# Pairing a minibinder with a thioesterase strand

An exposed β-strand poses a two-part chemical problem. Its backbone offers hydrogen bonds to almost any strand that lines up beside it, while its side chains, a mix of greasy and polar, each need a suitable neighbor. Here the strand belonged to a thioesterase from Pseudomonadota, and the partner was an 88-residue minibinder. All the structures and outcomes that follow were computed, not measured in an experiment.

Target sequence: MKFSLPQKKVFLHSSNITVNWGDMDALGHVNNTMYFRYMETARVNWLNSLGIKLGENNQSFIIVNAFCEFLAPLTYPQTLEIKTFISKMGNTSIDISHDLEIEDQDQKPNLIANGFVTCVWFDFKENKSASLPTVLTDLFRNLK

Starting binder: MELELALYRSANAVTSELYDGDDVLFRMRFERDGGRFRPAEVEPERDDDDDPVRILDFAASDDSAYAELEVDGRIYGLQLNAAPLLRR

Predicted starting complex, target first:
């Protein structure tokens, strides 16, 4: 399965996420691994907006493969807008991309990172992947 | 430069590969043997000055890995979690 940033991506959701002072490391910048946590929060916010409760019935998404291109550093206090897109849906998996943006002094959005993730819907009771919630499969069908 | 991330799996192995066109720039691989994962395999080795990839950071557990890479002045973070892909 090969991924560059998808050419045919469909917008799903936008979240505003505040950088916290505690997110910075000793060098005075947000550690790059935190960008993945911000993207995860954006995905959770999107799923909540659809009424999908992670952990319900012992099921949730697990990240299996991801990448992020780091274009600019982050510091406190900054607020990110994270746009969430879908490019592919399988039986048990979904490919999500993110654009992480901040507004500059001219109120023009600047891209500071972009990311990609493959998530698998997983049943922790049965310890295996499971079919995606029908809310998601219906959503994807309607977006076409 | 457009880089691509690929995921490959078989019954006992999961591999994440970073491509530039036809060239594999970086690879992380987990293989399961007897119900346990072997240590993560990473290619290329870090001490080859001719590699197009510089490894800035790498961390791995029994079933997951993270690599931070510099490729042509650009910084990338790569994540692989093998456990969900091979558990049955």
């Amino acid at each position: 399965m090969k991924f560059s940033l998808p050419q045919k991506k469909v917008f799903l959701h936008s979240s505003n996420i505040t950088v916290n002072w505690g997110d910075m490391d000793a060098l005075g910048h947000v550690n790059n691994t935190m960008y993945f946590r911000y993207m995860e929060t954006a995905r959770v916010n999107w799923l909540n907006s659809l009424g999908i409760k992670l952990g319900e019935n012992n099921q949730s998404f697990i990240i299996v493969n991801a990448f992020c291109e780091f274009l600019a550093p982050l510091t406190y206090p900054q607020t990110l807008e994270i746009k969430t897109f879908i490019s592919k849906m399988g039986n048990t998996s979904i490919d999500i991309s993110h654009d992480l943006e901040i507004e500059d002094q001219d109120q023009k959005p600047n891209l500071i990172a972009n990311g990609f993730v493959t998530c698998v819907w997983f049943d922790f009771k049965e310890n295996k992947s499971a079919s995606l919630p029908t809310v998601l499969t219906d959503l994807f069908r309607n977006l076409k | 430069m457009e880089l691509e991330l690929a995921l490959y799996r078989s019954a006992n192995a999961v591999t994440s590969e970073l491509y530039d066109g036809d060239d594999v720039l970086f690879r992380m691989r987990f293989e399961r043997d007897g119900g346990r994962f072997r240590p993560a395999e990473v290619e290329p080795e870090r001490d080859d000055d001719d590699d197009p990839v510089r490894i800035l950071d790498f961390a791995a557990s029994d079933d997951s890995a993270y690599a931070e890479l510099e490729v042509d002045g650009r910084i990338y973070g790569l994540q692989l979690n093998a456990a969900p892909l091979l558990r049955r």

In the starting model, binder residues 75, 77, 79 and 81 on strand 7 paired with the target's backbone at Phe70, Cys68, Ala66 and Val64. Binder strands 1, 2 and 6 and a short helix made the surrounding contacts. A script chose changes to the binder, and each candidate was built on and compared with the incumbent, the best design so far.

## Glu68Gly and Leu78Ile

The predicted binding call for Glu68Gly with Leu78Ile was no real change. Glycine gave up strand 6's hydrogen bond to target Asn32. On strand 7, isoleucine only grazed target Phe67, where leucine had packed. Both losses seemed tolerable, but the starting design remained the incumbent.

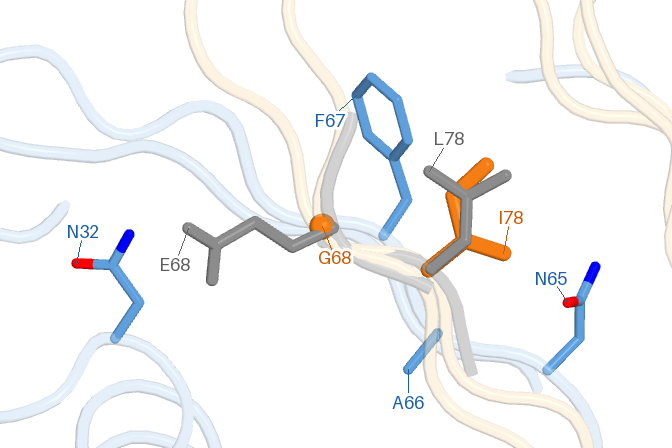
Leu78Ile and Glu68Gly near target Asn32, Asn65, Ala66 and Phe67, with old side chains gray, new ones orange and target residues blue. Throughout, dashed lines are the polar contacts of just the one model drawn; the text counts only contacts that most of the models share.

## Tyr66Phe and Tyr76Gln

Honestly, the Tyr66Phe, Tyr76Gln candidate looked like a large step backward in the model. Phenylalanine still packed against target Thr33 and Phe36, and glutamine still met target Phe67 and Glu69. Binder Leu5, however, lost Phe67. Polar glutamine may have covered that ring poorly, though the two changes were not separated.

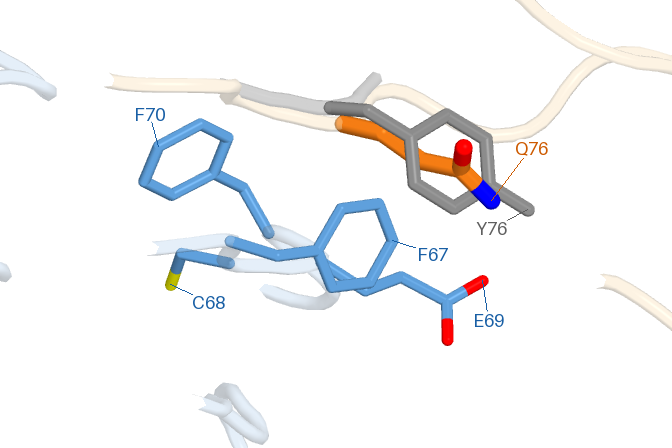
Tyr76Gln beside target Phe67, Cys68, Glu69 and Phe70.

## Leu5Phe and Glu68Ser

Our model estimated that Leu5Phe with Glu68Ser diminished binding. On strand 1, phenylalanine kept target Phe67 but traded Asn65 and Ala66 for the target's Phe3 and Leu5, adding a backbone hydrogen bond to Phe3. Serine lost target Asn32, and binder Pro84 left target Val64 and Phe122. The new contacts apparently did not repay the losses.

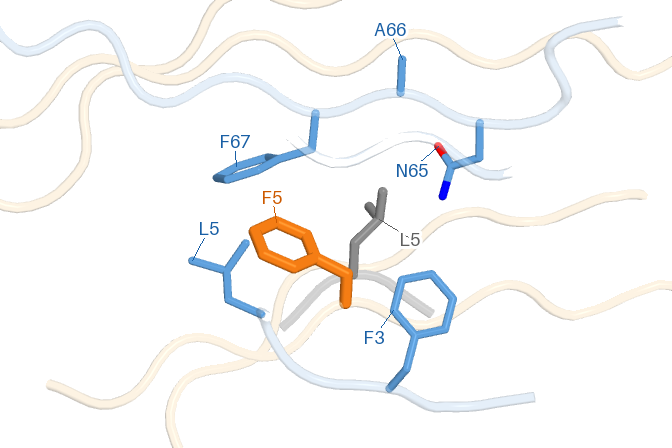
Leu5Phe among target Phe3, Leu5, Asn65, Ala66 and Phe67.

## Glu68Asp and Asn81Gly

With Glu68Asp and Asn81Gly in the binder, the complex was expected to be less stable. Aspartate kept the hydrogen bond to target Asn32, and glycine kept the backbone bond to target Val64. Yet binder Pro84 again lost target Val64 and Phe122. Flexible glycine may have loosened the end of strand 7.

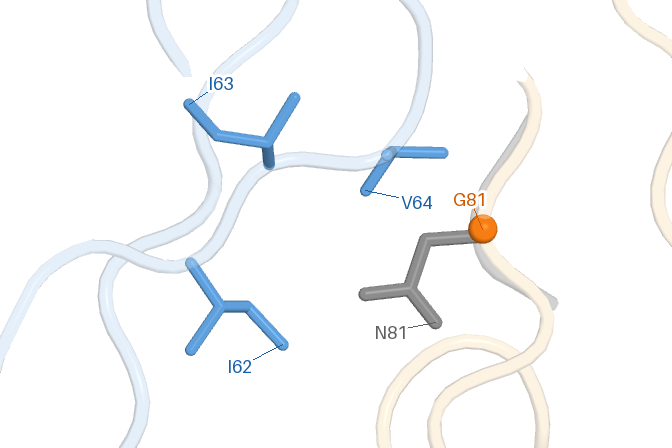
Asn81Gly alongside target Ile62, Ile63 and Val64.

## Ile75Val, Leu80Tyr, Leu85Phe and Arg87Asp

In the modelled complex, this variant bound less favorably than the incumbent. Val75 preserved the contacts with target Phe70, Tyr80 packed against target Asn65, and Phe85 stayed on target Val64. Asp87 lost arginine's contact with target Asn127. Strand 1 also slipped from target Asn65, Ala66 and Phe67, which may have mattered more.

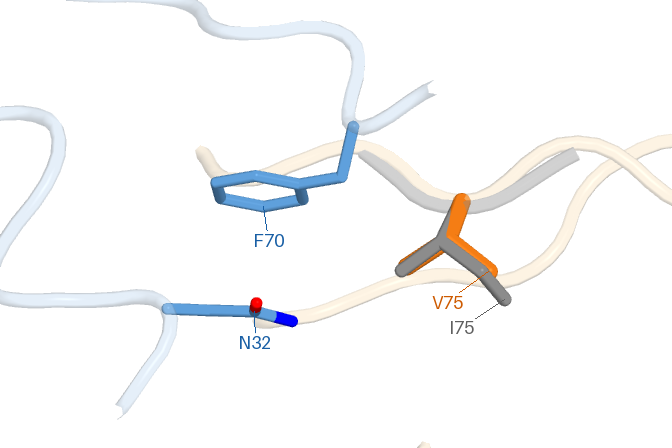
Ile75Val with target Asn32 and Phe70.

## Glu4Phe and Leu78Glu

The predicted effect of Glu4Phe with Leu78Glu was strongly unfavorable for binding. The model could not place this binder reliably, so its new contacts were unknown. Glu4 had only brushed target Phe3 and Ser4, whereas Leu78 had packed against target Phe67. Burying a charge beside that ring was the likelier problem.

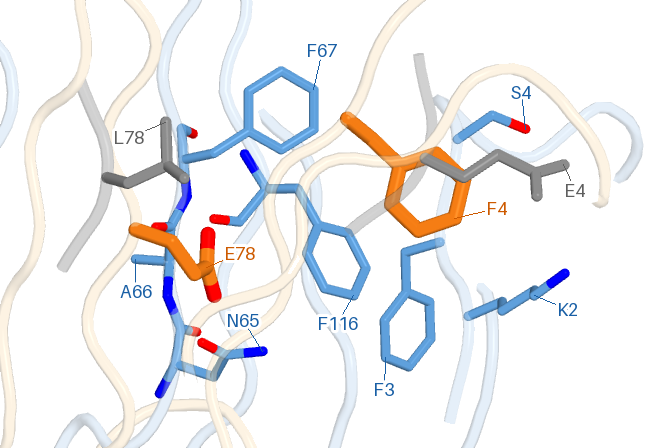
Glu4Phe and Leu78Glu, laid onto the earlier design's pose, near target Lys2, Phe3, Ser4 and Phe67.

## Ile75Leu, Pro84Leu, Leu85Tyr and Arg87Ile

The computed call for these four changes was essentially a tie. Leu75 held target Phe70. In the helix, Leu84 kept target Ile62 and Phe122 but lost Val64, which Tyr85 still covered. Ile87 swapped target Asn127 for Phe122 and Lys128. This largely nonpolar patch seemed to accept several greasy arrangements.

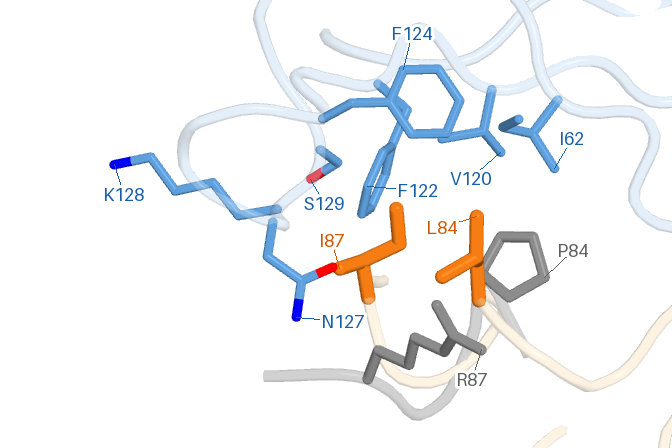
Pro84Leu and Arg87Ile near target Ile62, Phe122, Asn127 and Lys128.

## Tyr19Leu, Glu68Leu, Ile75Asn and Arg87Met

Frankly, this candidate looked like a wash in the prediction. Leu19 on strand 2 loosened its hold on target Lys2, Leu68 exchanged target Asn32 for Phe70, and Met87 stayed on target Asn127. Even polar Asn75 kept the packing and backbone bond with target Phe70, suggesting that position 75 worked mainly through its backbone.

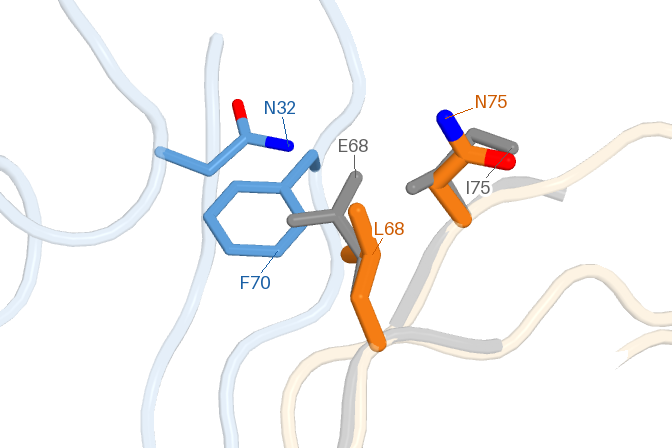
Ile75Asn and Glu68Leu beside target Asn32 and Phe70.

## Glu2Gln and Tyr76Glu

The model estimated that Glu2Gln with Tyr76Glu sharply diminished binding, and it found no trustworthy arrangement for the complex. Glu2, in a loop, had made no lasting target contact, so suspicion fell on position 76. Glutamate there would replace a ring lying against target Phe67 and set a negative charge beside target Glu69.

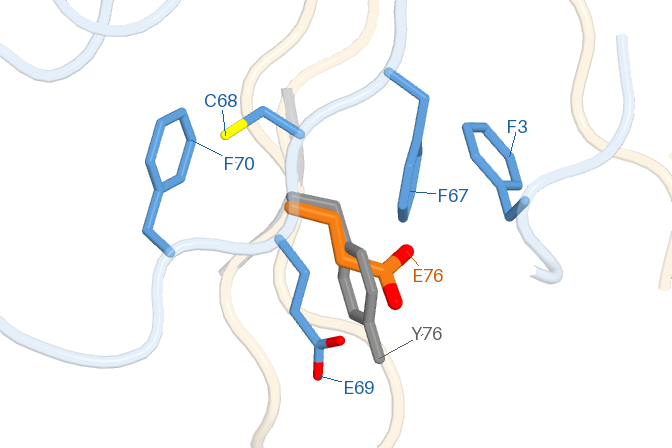
Tyr76Glu with target Phe3, Phe67, Glu69 and Phe70.

## Tyr66His, Ile75Leu, Leu80Val and Pro84Glu

Once the binder acquired these changes, the predicted complex was less stable. His66 lost target Phe36 and hardly reached Thr33, while Glu84 kept target Ile62 but lost Val64 and Phe122. Leu75 and Val80 behaved like their predecessors. Adding polar groups beside two greasy patches plausibly explained the decline.

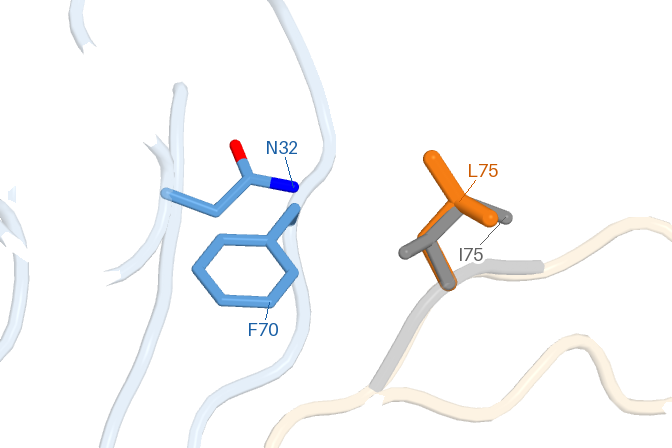
Ile75Leu next to target Asn32 and Phe70.

## Leu7Phe, Tyr8Phe, Tyr66Ile and Arg74Lys

In the computed complex, this variant bound about as favorably as the incumbent. On strand 1, Phe7 extended leucine's contact with target Asn65 to Val64 and Thr118, while Ile66 largely withdrew from target Thr33 and Phe36. Phe8 and Lys74 stayed peripheral. Gain and loss may have cancelled, and a ring at 66 appeared dispensable here.

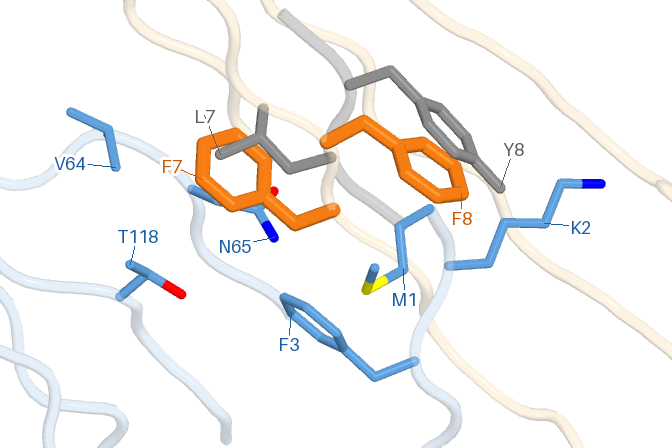
Leu7Phe and Tyr8Phe near target Met1, Val64, Asn65 and Thr118.

## Glu2Lys and Glu4Ser

The modelled effect of Glu2Lys with Glu4Ser was neutral for binding. Position 2 stayed clear of the target, and position 4 still skimmed the target's Phe3 and Ser4. Binder Leu3 gained a backbone bond to target Leu5, while binder Leu5 lost target Asn65 and Ala66. Neither acidic side chain seemed important.

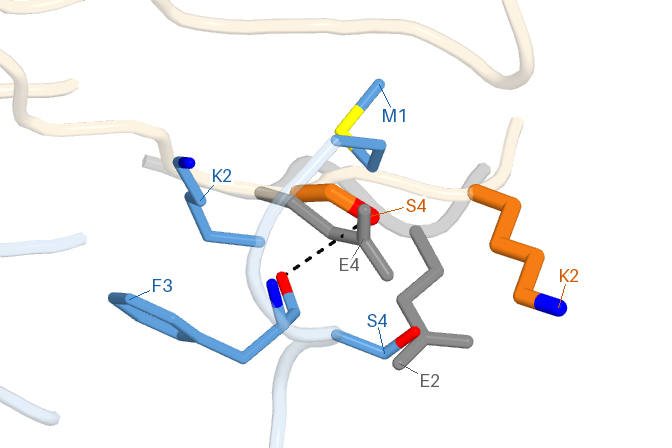
Glu4Ser and Glu2Lys beside target Met1, Lys2, Phe3 and Ser4.

## Ser16Asp, Gly77Arg, Leu80Phe and Asn81Tyr

The predicted verdict on this set was a loss. Asp16 dropped strand 2's hydrogen bond to target Asn65, and Phe80 remained marginal. Tyr81 added packing against target Ile63 and Val64. Arg77 reached target Phe36 and Phe70, but binder Tyr66 lost Phe36, so the long, charged side chain may have crowded a space that suited glycine.

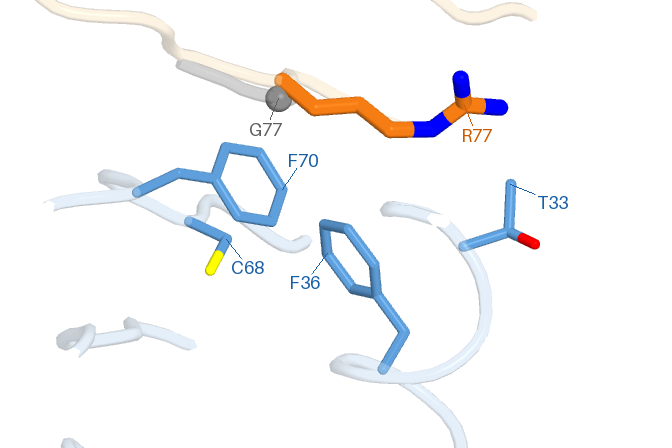
Gly77Arg among target Thr33, Phe36, Cys68 and Phe70.

## Ala6Arg, Tyr8Phe, Leu80Phe and Arg88Asn

On balance, this candidate looked like a step backward in the model. All four positions had only brushed the target, and none gained a firm contact. Elsewhere, binder Leu5 lost target Phe67, and binder Pro84 lost target Val64 and Phe122. The changed residues' own contacts did not explain the result.

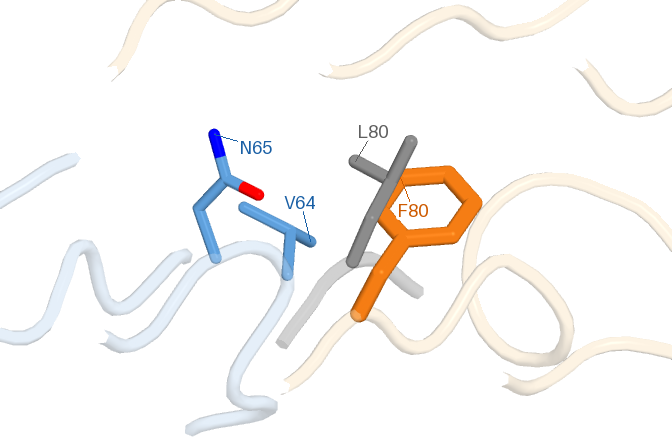
Leu80Phe near target Val64 and Asn65.

## Gln79Ile and Leu85Ala

Our model estimated that Gln79Ile with Leu85Ala boosted binding. Isoleucine kept glutamine's backbone bond to target Ala66 and added packing against Ala66 and Phe36. A greasy, β-branched residue suits both a strand and such neighbors. Alanine gave up target Val64, while binder Arg9 picked it up and binder Leu86 reached target Phe124.

Ile79 offered the simpler explanation, though neither change was tested alone. Both were carried forward in the new incumbent.

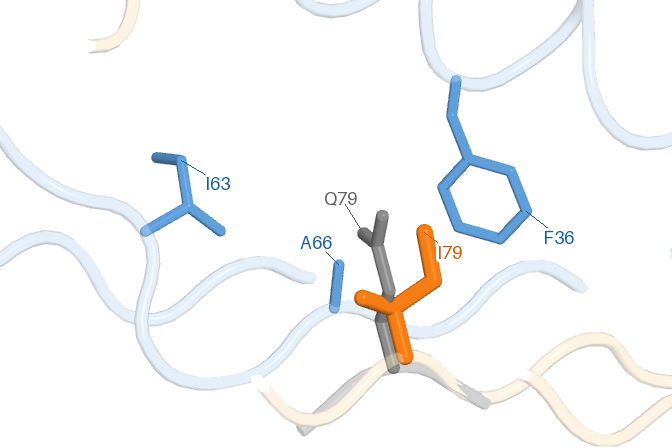
Gln79Ile with target Phe36, Ile63 and Ala66.

## Tyr76Met, Leu80Val, Asn81Val and Arg87Tyr

With these changes, the complex was expected to be about as stable as the new incumbent's. Met76 lost target Glu69 but kept Phe67, hinting that nonpolar cover mattered more than aromaticity. Val81 traded a hydrogen bond to target Ile63 for packing against Ile63 and Val64. Val80 stayed marginal, and Tyr87 lost the contacts arginine now made with target Phe61 and Ile63.

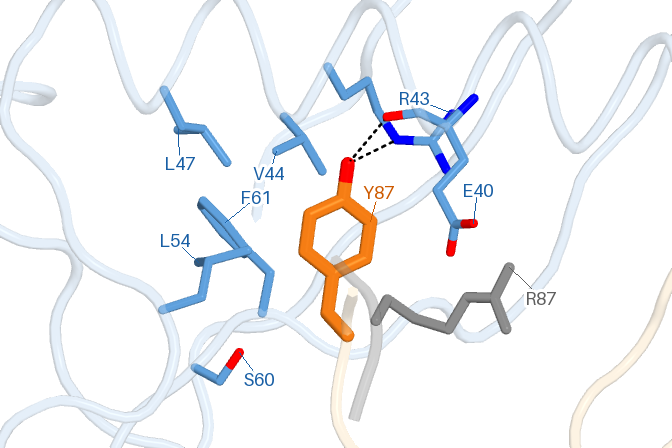
Arg87Tyr with target Arg43, Leu47, Ser60 and Phe61.

## Leu3Tyr, Leu7Met, Arg9Tyr and Tyr19Asp

In the modelled complex, this variant bound less favorably than the incumbent, and its pose shifted. Met7 lost the backbone bond to target Met1 that leucine made in this incumbent. Tyr9 kept target Val64, but Tyr3 made no lasting contact and Asp19 lost target Lys2 despite their opposite charges. A weaker grip on the target's N-terminus probably contributed.

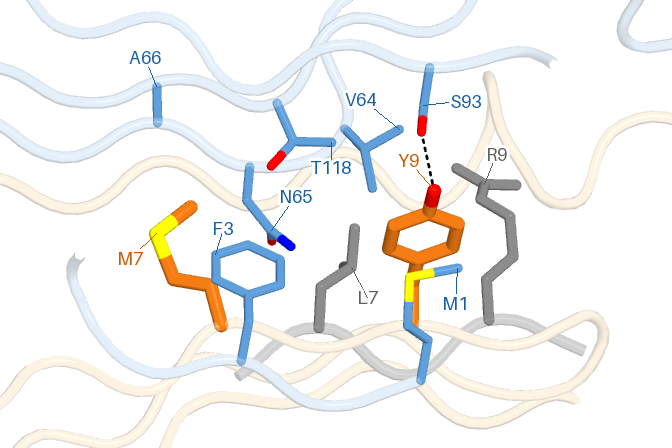
Leu7Met and Arg9Tyr near target Met1, Phe3, Val64 and Asn65.

## Glu4Ser, Leu7Ile, Tyr76Phe and Pro84Ala

The predicted effect of this set was favorable for binding. Binder Ser4 lost a salt bridge but still packed against target Lys2. Ile7 retained target Met1 and Asn65 while losing Val64 and Thr118. Phe76 kept target Phe67 and Glu69. Ala84 held target Ile62, and binder Arg87 took over target Phe122.

These leaner contacts did not explain the gain, although isoleucine's preference for strands may have helped. All four changes were kept.

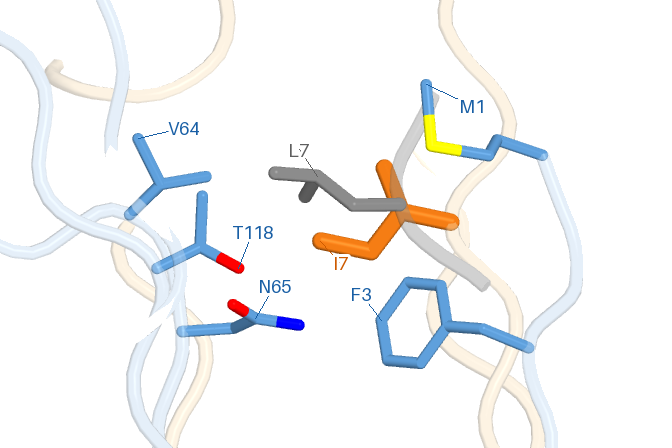
Leu7Ile among target Met1, Phe3, Val64, Asn65 and Thr118.

## What this target wants

That last candidate was the overall best, combining Glu4Ser, Leu7Ile, Tyr76Phe, Gln79Ile, Pro84Ala and Leu85Ala. It was predicted to bind far better than the start, with a confidently modelled interface.

Final binder: MELSLAIYRSANAVTSELYDGDDVLFRMRFERDGGRFRPAEVEPERDDDDDPVRILDFAASDDSAYAELEVDGRIFGLILNAAAALRR

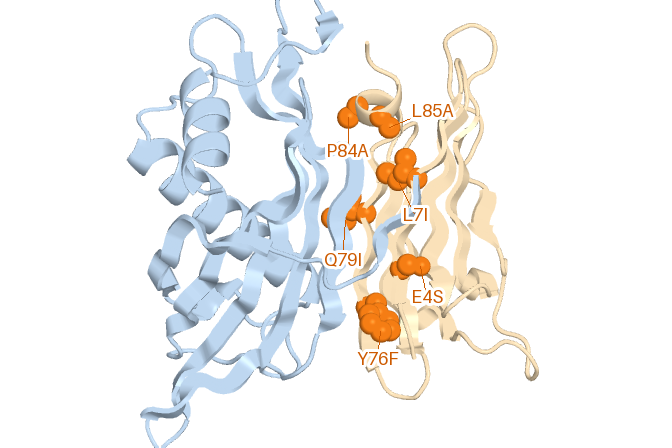
The final complex, with the target pale blue, the binder pale orange and side chains that differ from the start as orange spheres.

The predictions favored backbone pairing at both of the target's strands. Binder positions 75, 77, 79 and 81 ran along target Phe70 to Val64, while binder positions 3, 5 and 7 paired with target Leu5, Phe3 and Met1.

Around that frame, they favored nonpolar side chains: phenylalanine at binder position 76 and leucine at 5 and 78 to cover target Phe67, and isoleucine at 79 against target Phe36 and Ala66. Glycine stayed at 77, and small alanines sufficed at 84 and 85. Positions 68 and 75 tolerated varied chemistry.

Because changes always came in groups, the warnings are inferences. The predictions argued most strongly against glutamine or glutamate at binder position 76 and glutamate at 78, beside target Phe67. More tentatively, they disfavored arginine at 77, glycine at 81 and acidic residues at 16, 19 and 84.